A phenylalanine on a loop, with a valine and a second phenylalanine nearby, marks a greasy patch on the Obg domain of the GTPase Obg from Francisella tularensis subsp. tularensis. That domain is the target of a 93-residue helical minibinder. Every structure and binding effect here is computed, not measured.

Target sequence: MRFVDEVVIKLQAGKGGNGCVSFRREKYVPRGGPDGGDGGNGGSIYLKADENVNTLIDYRYKREYYAENGRPGEGRNCYGKAGEDLYLVVPVGTSVFDIDTNKKIGEVLQHGQTFKLVSGGKRGIGNTHFKSSTNQAPRKFTLGEEGEYKEVRLELNLL

Starting binder: NYEEEDVDSMLKALETLIEYLEEIAPEDNKEDQRFIEESKETFNKFQAMGKSYFAAGSSSEIKALVKKLKAQLQESFDKSFERVDEIEERLAQ

Modelled complex:
Amino acid sequence: MRFVDEVVIKLQAGKGGNGCVSFRREKYVPRGGPDGGDGGNGGSIYLKADENVNTLIDYRYKREYYAENGRPGEGRNCYGKAGEDLYLVVPVGTSVFDIDTNKKIGEVLQHGQTFKLVSGGKRGIGNTHFKSSTNQAPRKFTLGEEGEYKEVRLELNLL
Amino acid sequence: NYEEEDVDSMLKALETLIEYLEEIAPEDNKEDQRFIEESKETFNKFQAMGKSYFAAGSSSEIKALVKKLKAQLQESFDKSFERVDEIEERLAQ
Repeated sequence: MRFVDEVVIKLQAGKGGNGCVSFRREKYVPRGGPDGGDGGNGGSIYLKADENVNTLIDYRYKREYYAENGRPGEGRNCYGKAGEDLYLVVPVGTSVFDIDTNKKIGEVLQHGQTFKLVSGGKRGIGNTHFKSSTNQAPRKFTLGEEGEYKEVRLELNLL
Repeated sequence: NYEEEDVDSMLKALETLIEYLEEIAPEDNKEDQRFIEESKETFNKFQAMGKSYFAAGSSSEIKALVKKLKAQLQESFDKSFERVDEIEERLAQ
């Protein structure tokens, strides 16, 4: 009986959190110094093999998966929290194919084995990384990057 | 929509720099005060542009306008940061 041996899913890794621009406030000090923190990295999405899982059927009913975004940076050198990674539990012997090229891009063959499907976006940098009275780059603030997006086909191996 | 979040972050960054300039710039320095007033006008213009663009949707024309707005925001941020450096250097003397 062959009912669920392949499924197509859409994967969006989390965006990196934006960096912060902030200045330390000190009474009677005209130069409060930069203290804006970095954002956190966006979460990635992985496959994880589990010997106690025998089917891909859950992925037929929910086909879109999103990892958590990283949080933005804040003042007082507070860095944003990284977004949590998402683990998609699949049977041992599951293979991954790129939907557009139909080429195999990975597989998980042993219980507990993981494979990164899409990478989370890189965090943005806060303004705490520059000096006020020396040569420094004009840009001391960056935005977080978008996470990777993929559409993939999961397939159970018949071996 | 990541573009709107990005523009909002850049607007907040620019606003913070302008507020900092208001705190450190000598009140009797006409050039500094003129820069601050012009920067406030520019900030208000960019904020209105962002609001208008994101209300209009996500056509390819709007995406091009947002890209241009992000470049203008970056330029204004860099200029404001340079002014902060100049003022802080004067105050350190």

Binder helices 1 and 3 cover the patch, made of target Phe141, Val21 and Phe23. Each trial makes substitutions in the reference, the best binder so far, and is compared with it.

## Trial 1

Q: Does Thr16→Val + Leu91→Met improve recognition of the target?

A: No, predicted recognition is far worse. Binder Thr16 rests on target Val21 and Phe23, while Leu91 has no steady partner. Valine removes threonine's hydroxyl, but the variant cannot be placed reliably, leaving the cause open.

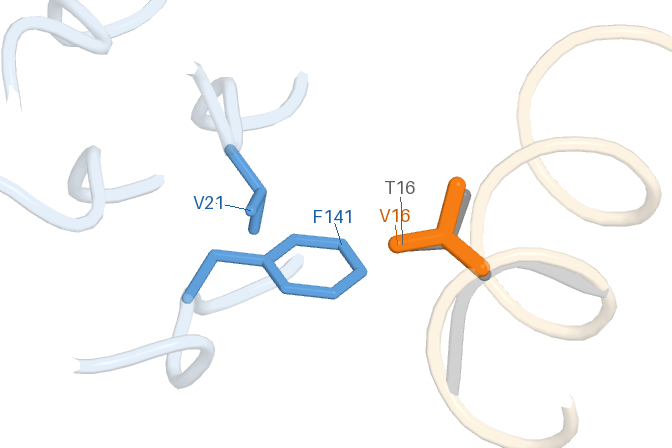
Thr16→Val near target Val21 and Phe141, with the old binder laid onto the new pose (old side chain gray, new orange, target residues blue). In every panel, a dashed line is a polar contact in that particular model; the text goes by what most predictions agree on, which may be fewer bonds.

## Trial 2

Q: Would Ala13→Thr + Ile24→Met + Glu88→Gln tighten or loosen the grip?

A: Loosen it greatly, the prediction says. No dependable binding arrangement emerges. Binder Ala13 nestles against target Val21 and Phe141, where a branched threonine may not fit, though the other substitutions could contribute.

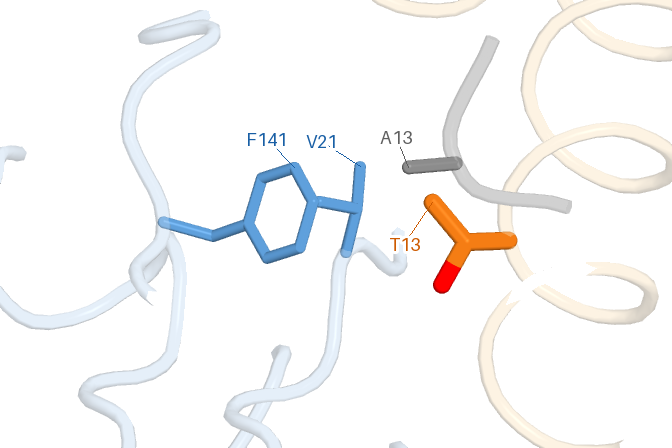
Ala13→Thr beside target Val21 and Phe141.

## Trial 3

Q: Would Ala13→Gln + Leu65→Arg + Glu88→Tyr be worth keeping?

A: No, predicted binding declines sharply, and the binder's placement is uncertain. Crowding at position 13 is again plausible, but both trials also replace binder Glu88, which leans on target Arg31.

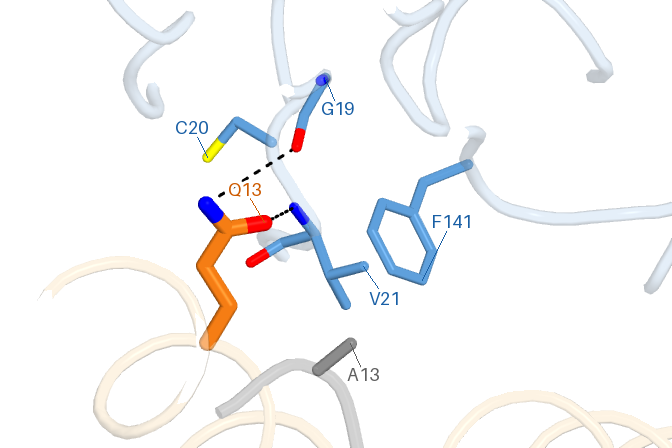
Ala13→Gln among target Gly19, Cys20, Val21 and Phe141.

## Trial 4

Q: Does Met10→Gln + Asp85→Glu confer better recognition?

A: No, modelled recognition worsens greatly. In the reference, Met10 lies against target Leu143 and Asp85 grazes target Ser133. The variant has no trustworthy pose, so its contacts offer no explanation.

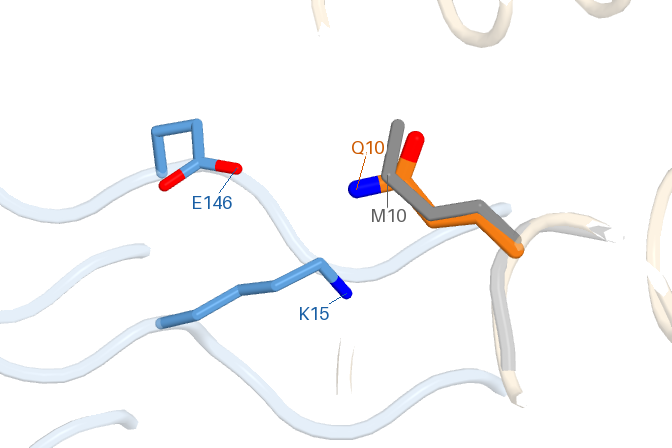
Met10→Gln near target Lys15 and Glu146, with the old binder overlaid on the new pose.

## Trial 5

Q: Would Asp85→Leu + Glu88→Asp strengthen or weaken the hold?

A: Probably weaken it, by prediction. Binder Leu85 reaches target Arg139, and Asp88 forms salt bridges with target Arg31 and Lys131. Binder Phe81 leaves target Lys140, however, which may offset those gains.

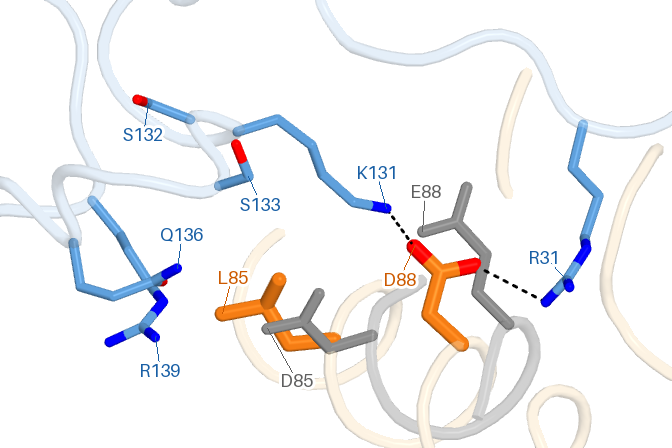
Asp85→Leu + Glu88→Asp with target Arg31, Lys131, Ser133 and Arg139.

## Trial 6

Q: Is Tyr2→Asn + Ser9→Thr + Met10→Gln worth adopting?

A: Yes, predicted binding improves, and this becomes the reference. Binder Thr9 keeps serine's hydrogen bond to target Asn18 and, with an extra methyl group, also touches target Leu143, as Gln10 still does. Binder Asn2 trades packing against target Glu146 for a hydrogen bond. No substitution can claim the credit alone.

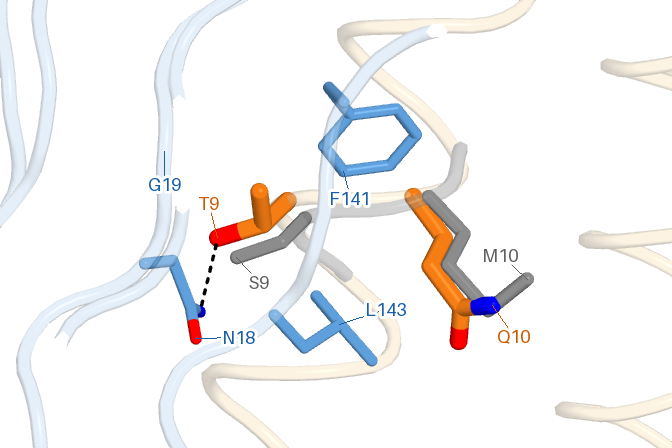
Ser9→Thr + Met10→Gln with target Asn18, Phe141 and Leu143.

## Trial 7

Q: Does Asn2→Tyr + Leu91→Gln improve recognition?

A: No, computed recognition is far worse, with no convincing pose. In the reference, Asn2 hydrogen-bonds to target Asn69 and Glu146, and Leu91 now rests on target Arg31. Disturbing either could matter.

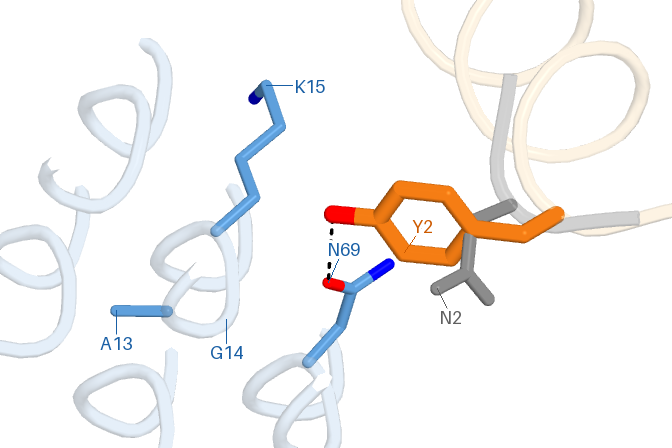
Asn2→Tyr near target Lys15 and Asn69, with the old binder overlaid on the new pose.

## Trial 8

Q: Would Glu3→Asn + Leu17→Val tighten or loosen the grip?

A: Likely neither, in the model, so the reference stays. Binder Asn3 removes a negative charge near target Glu146, to no evident benefit. The smaller Val17 still reaches target Phe23.

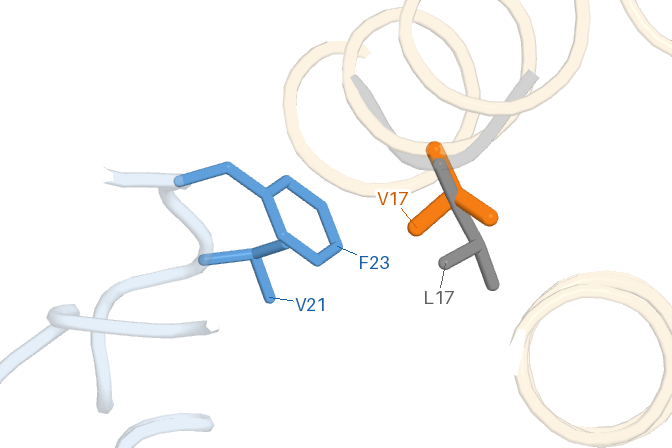
Leu17→Val beside target Val21 and Phe23.

## Trial 9

Q: Would Glu5→Tyr + Thr16→Gln + Phe81→Asp be worth keeping?

A: Not especially; predicted binding barely changes. The binder shifts, laying Tyr5 against target Lys15, Asn18 and Pro72 and pairing Asp81 with target Arg139. Binder positions 16 and 17 both lose target Phe23, so gains and losses may cancel.

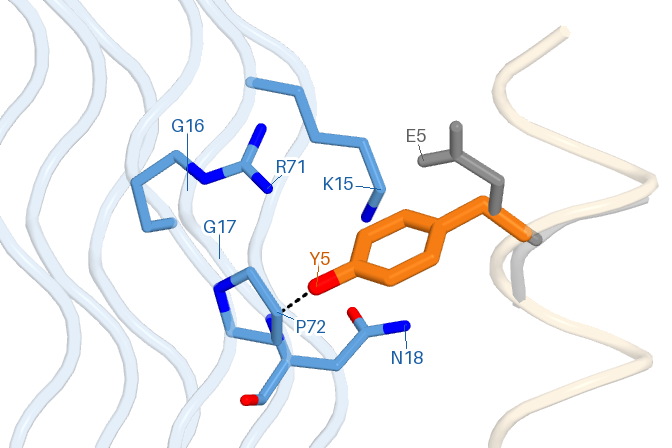
Glu5→Tyr among target Lys15, Asn18 and Pro72.

## Trial 10

Q: Does Gln10→Met + Thr16→Leu confer better recognition?

A: No, predicted recognition falls steeply. Binder Met10 maintains contact with target Leu143, but Leu16 only skims the surface where threonine sat against target Val21 and Phe23. Binder Tyr20 also loses that phenylalanine, suggesting leucine fits poorly here.

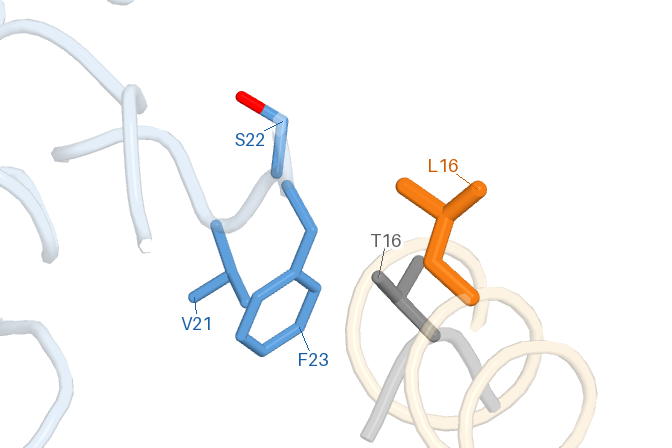
Thr16→Leu beside target Val21, Ser22 and Phe23.

## Trial 11

Q: Would Phe77→Ile + Asp85→Ala strengthen or weaken the hold?

A: Strengthen it, by prediction, and both carry forward. Binder Ile77 keeps only target Phe141 of its predecessor's partners, and Ala85 makes no lasting contact. Yet binder Leu17 and Phe81 now reach target Val21, perhaps because a smaller residue at 77 lets them settle closer.

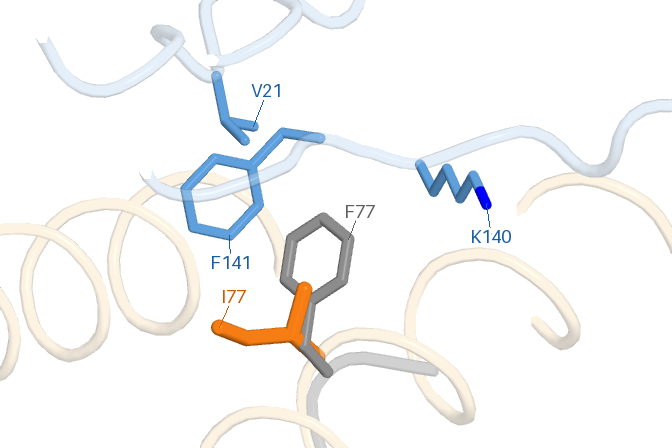
Phe77→Ile with target Val21, Lys140 and Phe141.

## Trial 12

Q: Is Asn2→His + Ala85→Glu worth adopting?

A: Yes, predicted binding improves slightly, making this the reference. Binder His2 stays against target Lys15 without asparagine's hydrogen bonds, and Glu85 brushes target Phe130. The gain may be indirect, since binder Asp78 now forms a salt bridge with target Arg139.

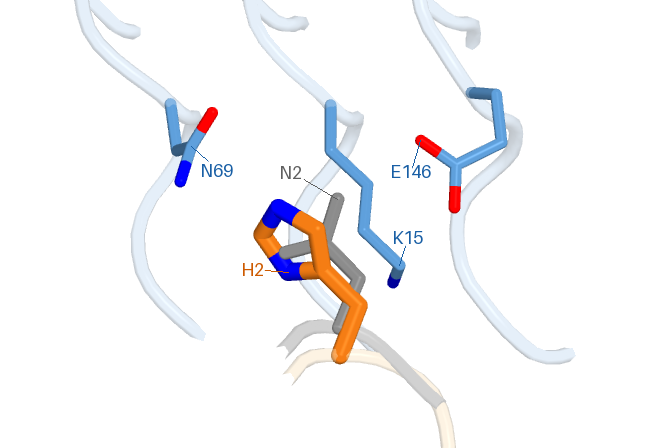
Asn2→His with target Lys15, Asn69 and Glu146.

## Trial 13

Q: Does Glu4→Arg + Ser60→Pro + Ser80→Ala improve recognition?

A: No; modelled recognition is essentially unaffected. None of these binder positions steadily touches the target before or after, which probably explains the indifference.

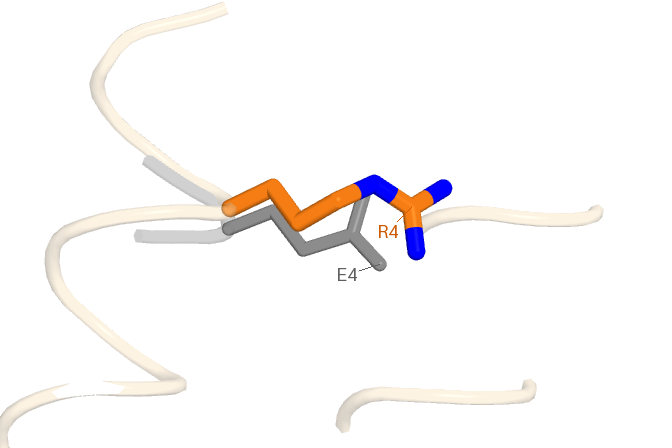
Glu4→Arg, with no target residue close enough to draw.

## Trial 14

Q: Would His2→Asn + Gln10→Met tighten or loosen the grip?

A: Likely neither, the prediction says. Binder Asn2 regains a hydrogen bond to target Glu146, and Met10 meets target Leu143 as glutamine does. This tolerance points to Leu16 as the likelier problem in trial 10.

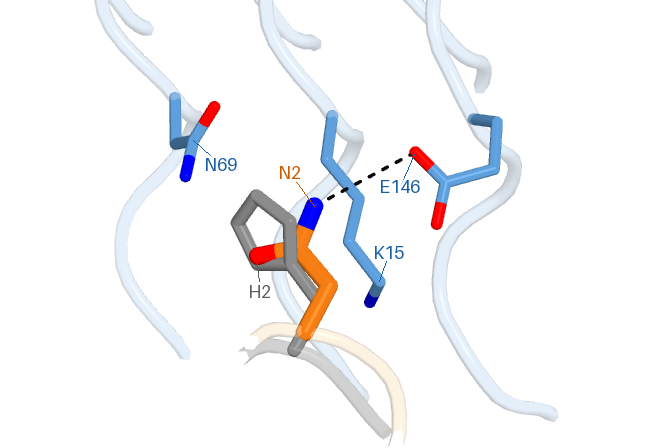
His2→Asn with target Lys15, Asn69 and Glu146.

## Trial 15

Q: Would His2→Tyr + Asp78→Pro be worth keeping?

A: No, predicted binding declines. Binder Tyr2 gains a hydrogen bond to target Glu146, but Pro78 forfeits the salt bridge to target Arg139. Binder Gln74 also loses target Arg139 and Phe141, possibly because proline distorts helix 3.

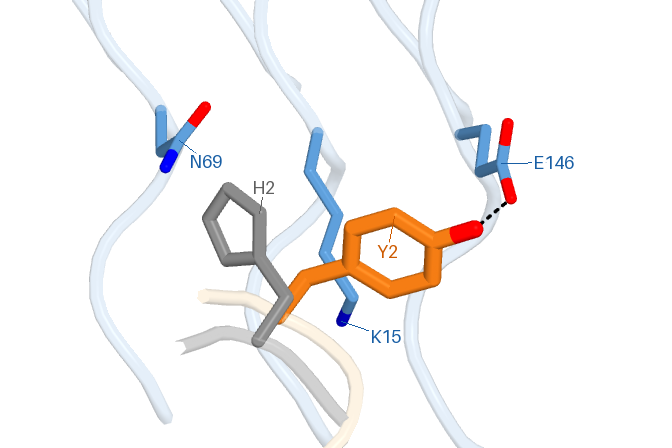
His2→Tyr with target Lys15, Asn69 and Glu146.

## Trial 16

Q: Does His2→Asn + Glu3→Asn confer better recognition?

A: No; computed recognition stays about level. Binder Asn2 hydrogen-bonds to target Glu146, position 3 remains unengaged, and binder Glu19 pairs with target Arg25. Such polar contacts may add little when water competes for them.

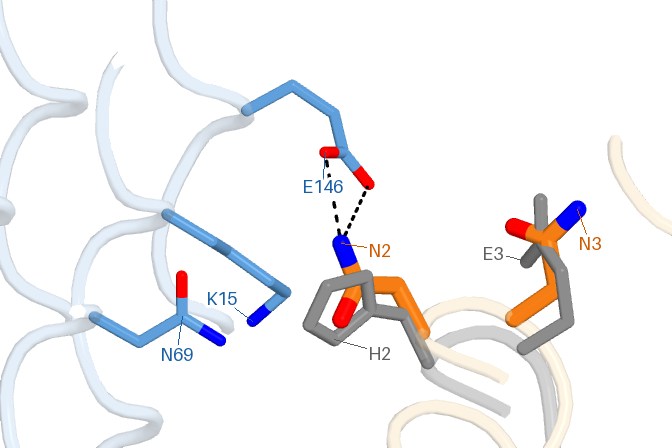
His2→Asn + Glu3→Asn near target Lys15, Asn69 and Glu146.

## Trial 17

Q: Would His2→Tyr + Ala48→Arg + Lys51→Gln strengthen or weaken the hold?

A: Likely neither, as modelled. Binder Tyr2 adds contacts with target Asn69 and Glu146, while the two helix 2 positions have no steady partners. With tyrosine tolerated here, Pro78 looks the likelier liability in trial 15.

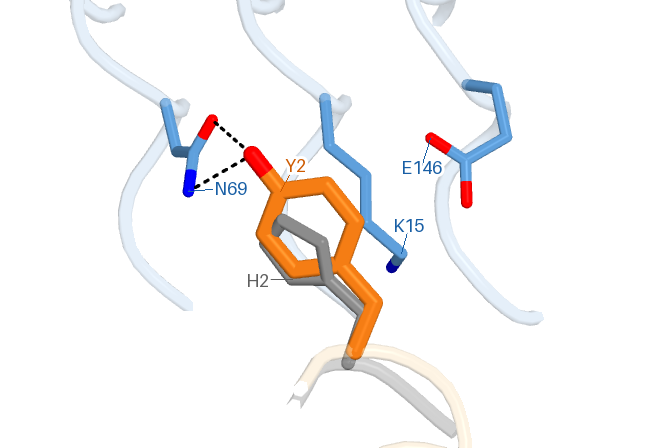
His2→Tyr beside target Lys15, Asn69 and Glu146.

## Trial 18

Q: Is Tyr20→Leu + Val84→Leu worth adopting?

A: No, predicted binding declines sharply. In the reference, Tyr20 lies against target Phe23 and Val84 against target Phe130. The variant sits differently and loses both contacts, with Leu20 meeting target Val21 and Arg139 instead. Shape seems to matter beyond greasiness alone.

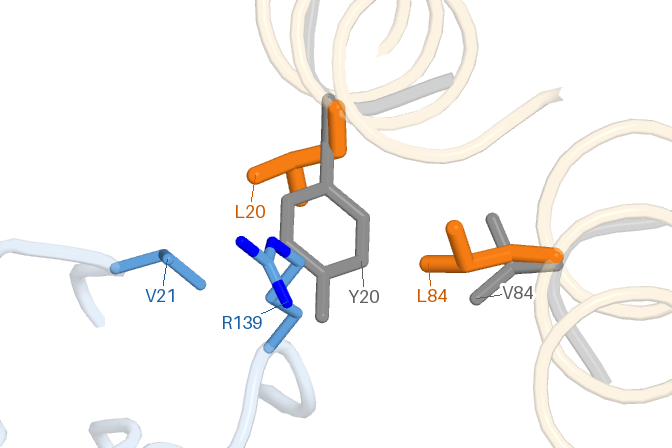
Tyr20→Leu + Val84→Leu near target Val21 and Arg139, with the old binder overlaid on the new pose.

## What the target wants

The best design comes from trial 12 and is predicted to bind far better than the start. It carries Tyr2→His + Ser9→Thr + Met10→Gln + Phe77→Ile + Asp85→Glu.

Final binder: NHEEEDVDTQLKALETLIEYLEEIAPEDNKEDQRFIEESKETFNKFQAMGKSYFAAGSSSEIKALVKKLKAQLQESIDKSFERVEEIEERLAQ

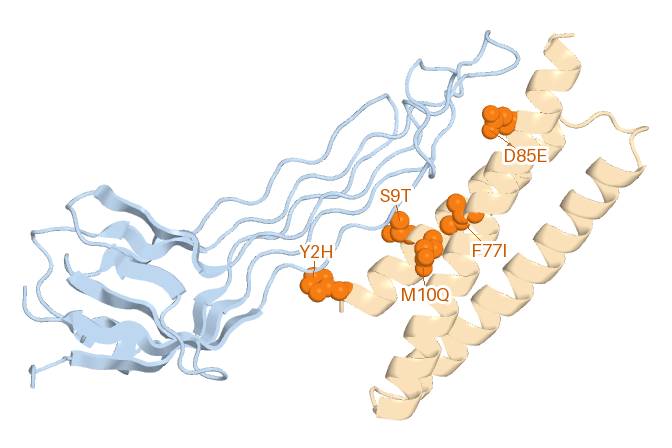
The final complex, with the target pale blue, the binder pale orange and side chains that differ from the start as orange spheres.

The predictions favor a closely fitted, largely nonpolar face over target Val21, Phe23, Phe130 and Phe141. Binder helix 1 supplies small Ala13, compact Thr16, an aliphatic residue at 17 and aromatic Tyr20. Helix 3 adds hydrophobic Ile77, Phe81 and Val84.

Around that core, they favor complementary polar partners: binder Asp6, Glu23 and Asp78 opposite target Lys15, Arg25 and Arg139, respectively, with hydrogen bonds from binder Thr9 to target Asn18 and from binder Gln74 to the backbone of target Phe141. Binder positions 2 and 10 can accept more than one side chain.

The substitutions all come in groups, so individual blame is an inference. Still, the predictions argue against giving the binder larger residues at 13, leucine at 16, proline at 78, or leucines at 20 and 84 together.